Scientist: The target is the bacterial flagellar export chaperone FliS: MKDEWMDITLDLRERGSTGDVSREEPLHPLDIVLMLYDGMVEFLVRAIKAINDGAMTEKSRSLSRVIAIIEGLYGSIDAEAGGQVAGNLGELYCFLMKEVSIVDLTSDVERLRRALDIIITLRDAWREVGVSRES

The starting minibinder is: MDIDLDEDEIIYLIISAFLYFFLMFIRLAEKNSDDPKKKKEYKEIAKALFKQAVAQVKKLGDDSESAKKAKKLLKEYAEENGLDIEEFFKEE

Computed backbone of the complex, before any changes:
């Protein structure tokens, strides 16, 4: 688990730190959040494909990467500053980690699609916020 | 642990996620009070996040307990941060 979180973190840092100009400016907080949610969507989609193809090692690898991202998001919650909504966000992340873990054991594609739909809802809203900022 | 969350409960938690991030961007704006451009940008992001939370409330049934809880939560966060929640609902 720690090793996979470190791998995912390094991968995301490389995506955000490539290119000469971007190296000299810190990533915008919105871009960081979008990168993490886009990553989760990508790995969940890979996991669905892996289940359909019977590629169980790739399924488990992809789902472990999703869990690592969610654990990082969960660990970043500022419970003192966020109060009730921080607790509610933590509950959502715990629910999602549980659902993804059950899929890893059962290969239940319907359950995985439900988790994906929730994460897409969050990702799409973040994208809409980003587009609003640009206009 | 236990039971699957129903769709309304999931929407309520999503609303809470947007309100959490709304607070975080309000705090980023305050942290950057010496940079008017960043402060304004972070406040605009926070406002957009609040709009996303309002949009999720509209997916709930008008009479549902989840809608009542969500509207109460939005009112609290709007009042504490100087937002007029009625203007957000009128913009639909």
């Amino acid at each position: 688990m720690k090793d996979e979180w470190m791998d995912i973190t390094l991968d995301l840092r490389e995506r955000g730190s490539t290119g000469d100009v971007s190296r000299e400016e810190p990533l915008h907080p919105l871009d960081i959040v979008l990168m993490l949610y886009d990553g989760m969507v990508e790995f969940l989609v890979r996991a669905i494909k892996a289940i359909n193809d019977g590629a169980m090692t790739e399924k488990s690898r992809s789902l472990s990467r999703v869990i690592a991202i969610i654990e990082g998001l969960y660990g970043s919650i500022d419970a003192e500053a966020g109060g009730q909504v921080a607790g509610n966000l933590g509950e959502l992340y715990c629910f999602l980690m549980k659902e993804v873990s059950i899929v890893d054991l059962t290969s239940d594609v319907e359950r995985l699609r439900r988790a994906l739909d929730i994460i897409i809802t969050l990702r799409d809203a973040w994208r809409e916020v980003g587009v609003s900022r640009e206009s | 642990m236990d039971i699957d969350l129903d769709e309304d409960e999931i929407i309520y938690l999503i609303i809470s996620a947007f309100l959490y991030f709304f607070l975080m961007f309000i705090r980023l704006a305050e942290k950057n009070s010496d940079d008017p451009k960043k402060k304004k940008e972070y406040k605009e992001i926070a406002k957009a996040l609040f709009k996303q939370a309002v949009a999720q409330v509209k997916k709930l049934g008008d009479d549902s307990e989840s809608a009542k809880k969500a509207k109460k939560l939005l009112k609290e966060y709007a009042e504490e941060n100087g937002l007029d929640i009625e203007e957000f609902f009128k913009e639909e």

All structures and outcomes here are computed predictions, with no binding measured.

What does Q52L do in the binder's second helix?

Colleague: Predicted binding is reduced. Leucine still rests against target Ala125 but cannot make glutamine's hydrogen bond to Glu128. Losing touch with that acidic side chain may be the cost.

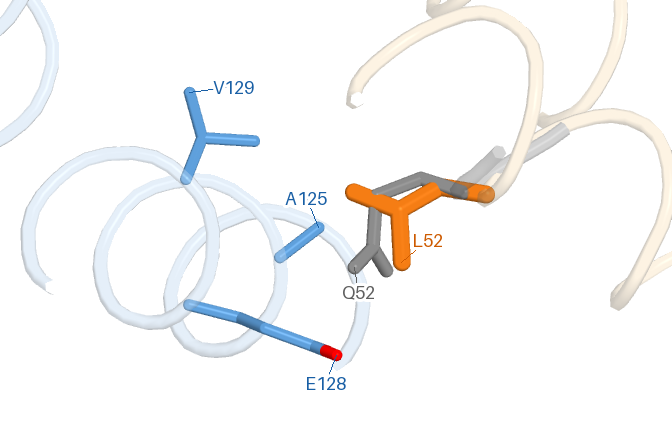
Q52L near target Ala125 and Glu128, with the old side chain gray, the new one orange and target residues blue. In every panel, a dashed line is a polar contact in that particular model; the text counts only contacts that most of the models share.

Scientist: What about L5Y in the binder's opening loop, with L13M and A17F in its first helix?

Colleague: Predicted binding is essentially unchanged. Phe17 reaches target Tyr37, Leu89, Leu122 and Trp126, where alanine made little contact. However, Met13 gives up target Asn88, and the binder loses its links to Arg114, Gln84 and Thr121. Gains and losses may cancel, and the starting design remains the current lead.

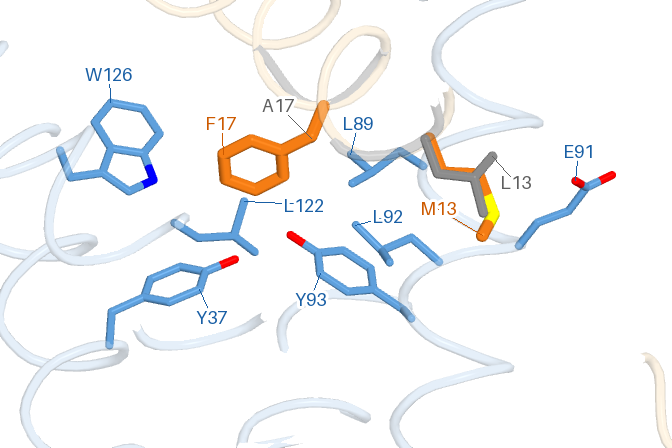
A17F and L13M among target Tyr37, Leu89, Glu91, Leu92 and Trp126.

Scientist: And Y20F, in the first helix?

Colleague: Predicted affinity decreases. The ring keeps its place against target Ile77, Gly82, Val85, Ala86 and Leu89, but without the hydroxyl it cannot hydrogen-bond to the Asp78 backbone. That bond appears to matter.

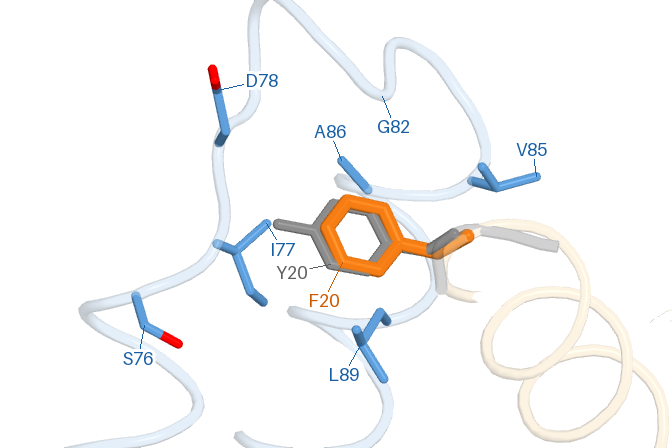
Y20F beside target Ile77, Asp78 and Val85.

Scientist: Suppose Y20F comes with L5F and F21L.

Colleague: Predicted binding is greatly reduced. Phe5 preserves the old loop contacts, but the bond to target Asp78 disappears again. Leu21 retains target Trp126 while losing Leu89, and binder Phe25 leaves target Pro29. The smaller side chain at 21 plausibly adds to the damage, though this step doesn't isolate it.

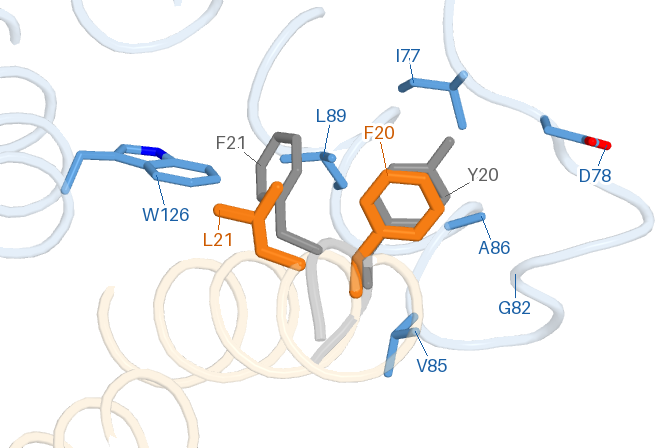
Y20F and F21L with target Asp78, Leu89 and Trp126.

Scientist: How does I10T fare, early in the first helix?

Colleague: Predicted affinity holds about steady. Isoleucine touches target Phe95 and Ile118, whereas the smaller, more polar threonine keeps only Ile118. This position's contact with Phe95 seems dispensable.

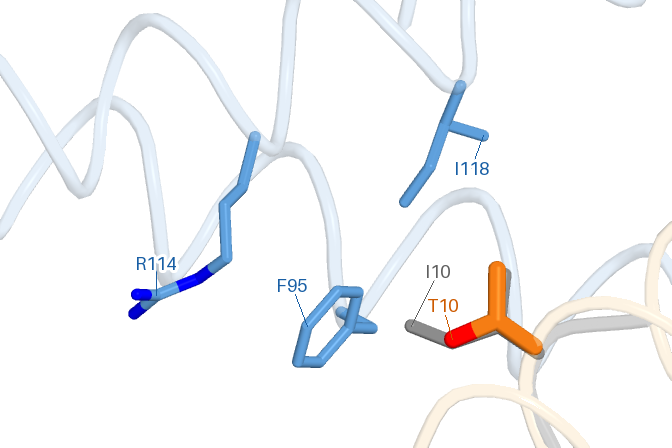
I10T near target Phe95 and Ile118.

Scientist: What happens with L49F, in the second helix?

Colleague: Predicted binding is improved. Phenylalanine keeps leucine's contacts with target Trp126 and Val129 and adds Ala125, so the broader ring probably covers this nonpolar patch more fully. The gain comes despite binder Asp4 losing its salt bridge to target Arg114, and binder Leu28 leaving target Pro29. This becomes the current lead.

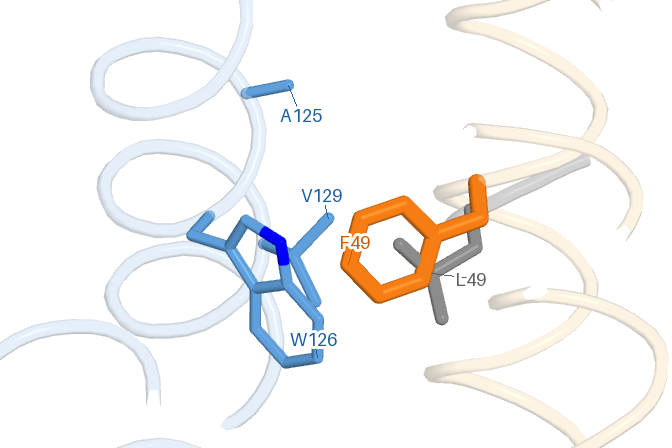
L49F against target Ala125, Trp126 and Val129.

Scientist: With Phe49 in place, what does I14S do in the first helix?

Colleague: It decreases predicted affinity. Isoleucine lies against target Ile118 and Thr121, while serine only grazes Leu92. Binder Phe49 also loses target Ala125. A small polar group probably suits this largely greasy surface poorly.

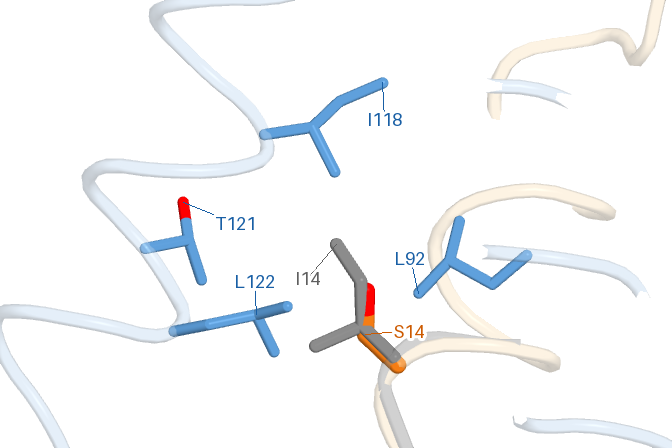
I14S among target Leu92, Ile118 and Thr121.

Scientist: How about I10Y, with I45T and Q56N in the second helix?

Colleague: Predicted affinity decreases sharply. Tyr10 keeps the old packing and adds a hydrogen bond to target Arg114. Thr45 holds target Leu30 and Val129 but loses Arg133, and binder residue 56 only skims target Thr121 either way. These contacts don't explain so large a drop.

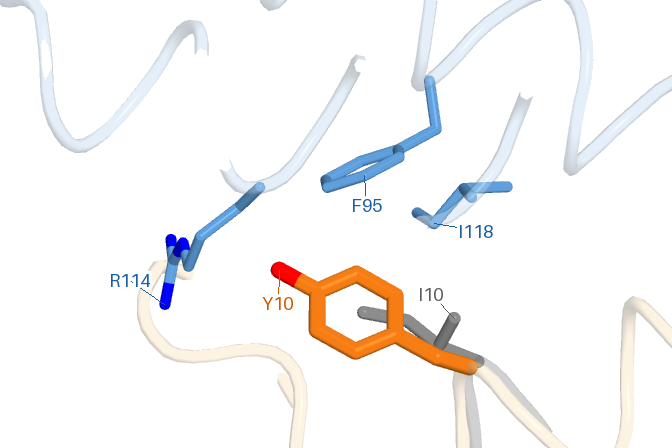
I10Y beside target Phe95, Arg114 and Ile118.

Scientist: And I14V and F25L in the first helix, plus A48S in the second?

Colleague: Predicted binding stays about the same. Each smaller side chain loosens its hold: Val14 on target Ile118 and Thr121, Leu25 on target Leu30 and Trp126, and Ser48 on target Val129. Since valine is tolerated here and serine alone is not, nonpolar character at 14 may matter more than a snug fit.

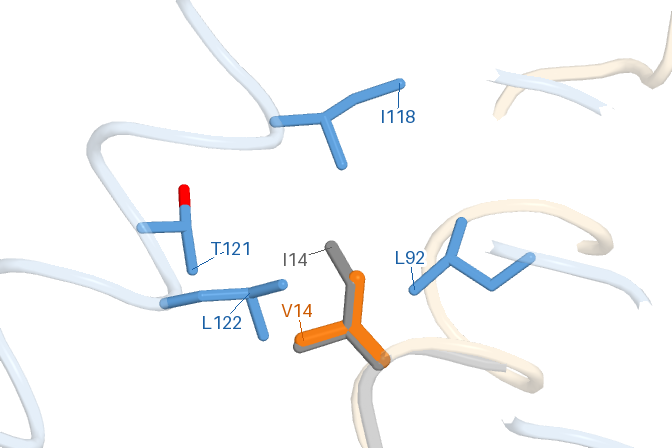
I14V near target Leu92, Ile118, Thr121 and Leu122.

Scientist: What does E41Q do in the second helix?

Colleague: It leaves predicted affinity much as it was. Glutamate hydrogen-bonds to target His28, while the neutral glutamine leans on Arg133 instead.

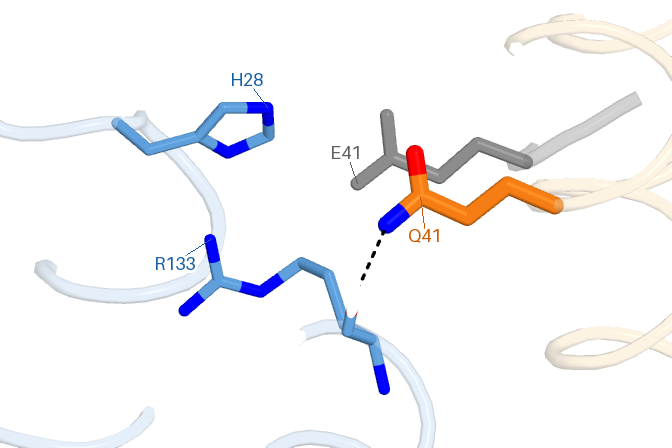
E41Q with target His28 and Arg133.

Scientist: Back at binder position 20, what about Y20N?

Colleague: Predicted binding is reduced. Asparagine touches target Val85 and Leu89 but loses Ile77, Gly82, Ala86 and the Asp78 backbone bond. Although polar, it is probably too short to stand in for tyrosine. A new contact between binder Glu41 and target Arg133 doesn't make up for it.

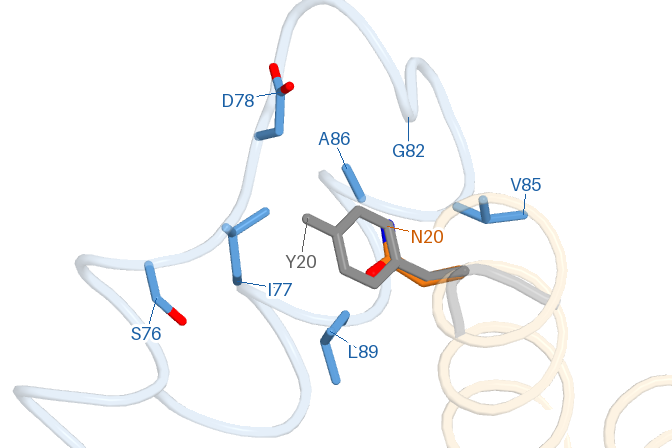
Y20N near target Ile77, Asp78, Val85 and Leu89.

Scientist: What if Y20F is combined with R27H, later in the same helix, and F49M?

Colleague: There is a large decrease in predicted affinity. Phe20 lacks the bond to target Asp78, His27 loses arginine's contact with target Ala81, and Met49 gives up target Ala125. Binder Phe25 also leaves target Leu30. Y20F is costly alone, but the other changes' shares can't be separated.

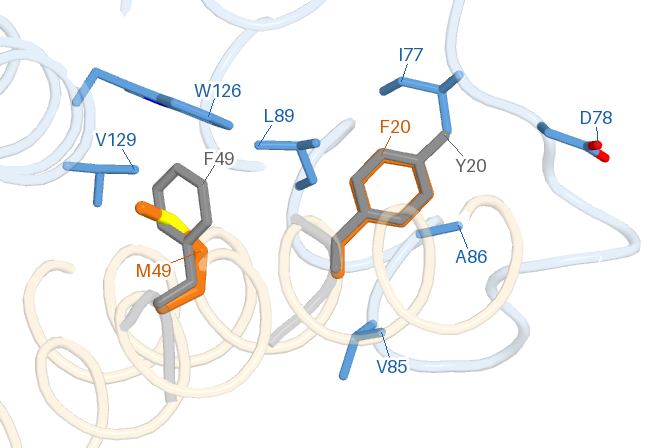
Y20F and F49M with target Asp78, Val85, Trp126 and Val129.

Scientist: How does Q52M turn out?

Colleague: Predicted binding is about unchanged. Methionine loses the hydrogen bond to target Glu128 but lies against both it and Ala125. So that bond isn't essential, and leucine's earlier trouble may be that its shorter, branched side chain misses Glu128.

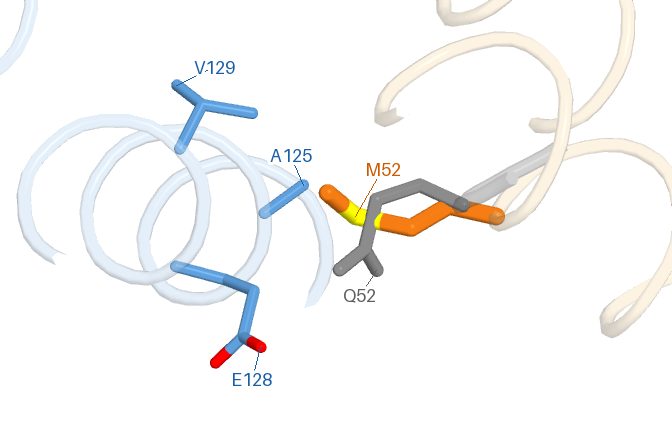
Q52M beside target Ala125 and Glu128.

Scientist: And E41D?

Colleague: Predicted affinity hardly moves. The shorter aspartate loses the bond to target His28 and finds no lasting partner, while binder Phe25 loses target Leu30. Together with E41Q, this suggests position 41 contributes little.

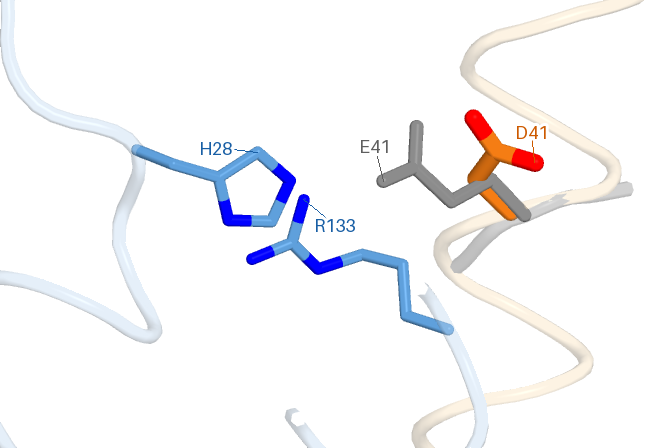
E41D near target His28 and Arg133.

Scientist: What comes of I45D?

Colleague: There is no clear difference in predicted binding. Isoleucine contacts target Leu30, Val129 and Arg133. Aspartate keeps Val129 and forms a salt bridge with Arg133, which may offset the lost packing. The current lead still carries only L49F.

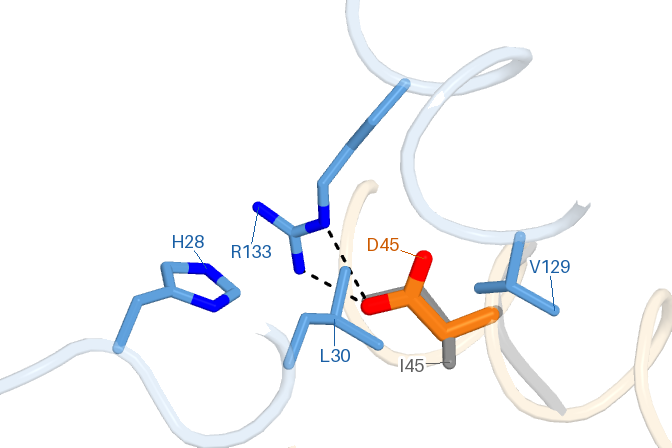
I45D among target Leu30, Val129 and Arg133.

Scientist: What about I3S and L5P in the opening loop, with I45G?

Colleague: Predicted affinity increases. Ser3 drops isoleucine's faint contacts, Pro5 stays on target Phe95, and Gly45 retains only a light touch on target Val129. Elsewhere, binder Asp4 gains a salt bridge to target Lys98, while binder Phe21 and Phe25 gain target Leu89 and Val129, respectively. Proline may steady the loop, and glycine may let the nearby rings settle closer, but no single change can be credited. All three join L49F in the current lead.

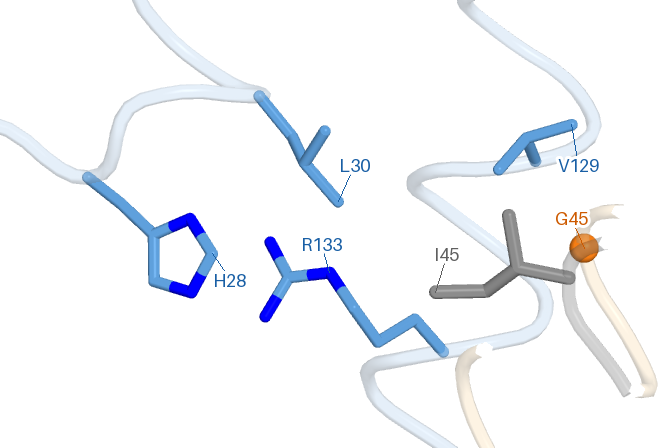
I45G with target Leu30, Val129 and Arg133.

Scientist: From there, what does Y12F do in the first helix?

Colleague: Predicted binding is effectively the same. Tyrosine only brushes target Gln84 and Asn88, and phenylalanine just Asn88, so this hydroxyl seems expendable. Binder Arg27 gains a hydrogen bond to the backbone of target Ala81 without evident benefit.

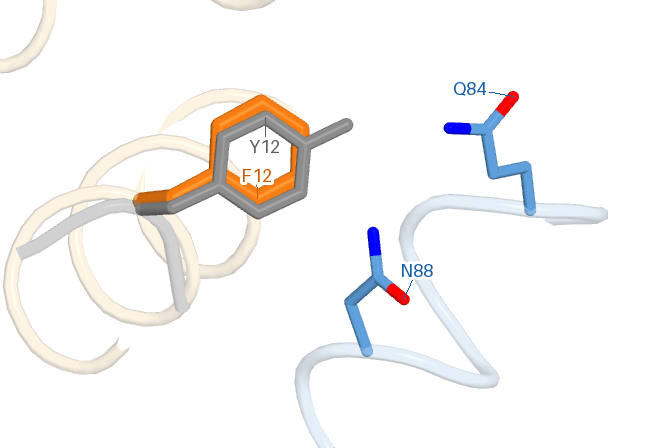
Y12F near target Gln84 and Asn88.

Scientist: And I14M?

Colleague: Predicted affinity stays roughly level. Methionine keeps target Ile118 and adds Thr121, while binder Phe21 and Glu41 lose target Leu89 and Arg133, respectively. That fits position 14 accepting different nonpolar shapes.

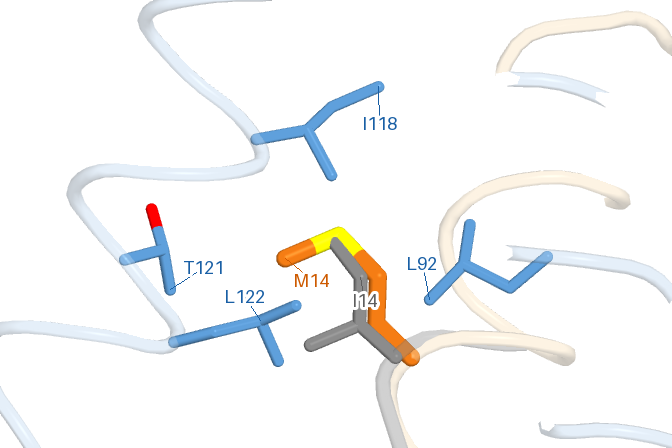
I14M beside target Ile118 and Thr121.

Scientist: What happens with I10L, F18Y and F21R, all in the first helix?

Colleague: Predicted binding is strongly reduced. Leu10 keeps isoleucine's contacts, and Tyr18 swaps packing against target Thr121 for a bond to its backbone. Arg21 keeps target Trp126, loses Leu89, and hydrogen-bonds to Tyr37 and the Leu122 backbone. Burying a charge among nonpolar residues probably costs more than those bonds repay, though this step doesn't isolate it.

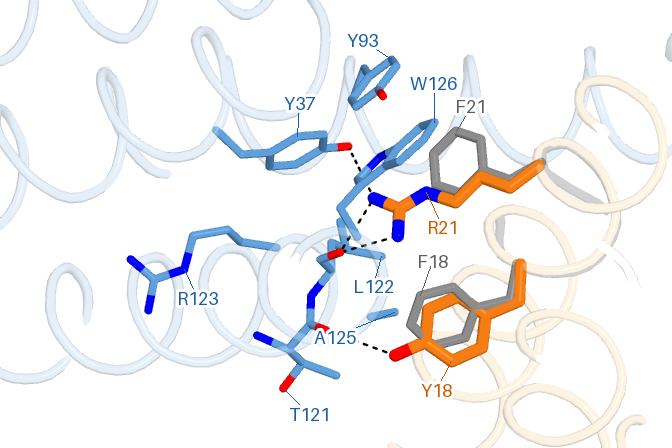
F21R and F18Y among target Tyr37, Thr121, Leu122 and Trp126.

Scientist: Which design comes out best overall?

Colleague: The one carrying I3S, L5P, I45G and L49F. Its predicted binding is improved over the start, and its interface is modelled with confidence: MDSDPDEDEIIYLIISAFLYFFLMFIRLAEKNSDDPKKKKEYKEGAKAFFKQAVAQVKKLGDDSESAKKAKKLLKEYAEENGLDIEEFFKEE

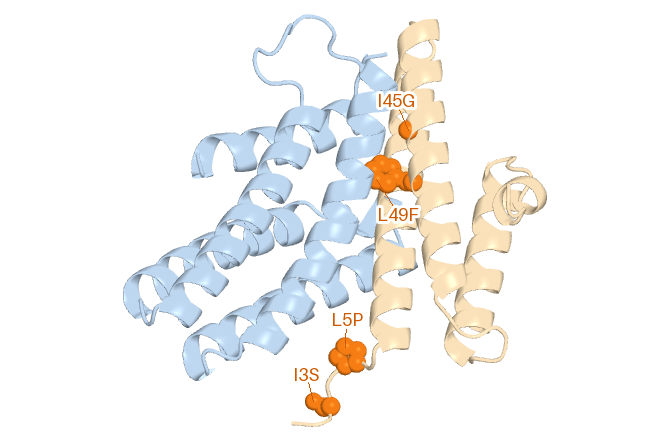
The final complex, with the target pale blue, the binder pale orange and side chains that differ from the start as orange spheres.

Scientist: So what does FliS want from a binder?

Colleague: The predictions favor a nonpolar, aromatic face with a well-placed hydroxyl. The clearest preferences are tyrosine at binder position 20, reaching the backbone of target Asp78, and phenylalanine at 49, covering target Ala125, Trp126 and Val129. Position 14 does best with a nonpolar side chain facing target Ile118.

Combined changes give less certain support for keeping binder Phe18 and Phe21 against target Leu122 and Trp126, and for adopting Ser3, Pro5 and Gly45 together. At 52, glutamine or methionine, which both reach target Glu128, is favored over leucine. Binder positions 10, 12 and 41 tolerate the single changes tried.

The predictions argue against trimming Tyr20, placing a small polar residue at 14 and, probably, burying a charge at 21, even when it brings new hydrogen bonds.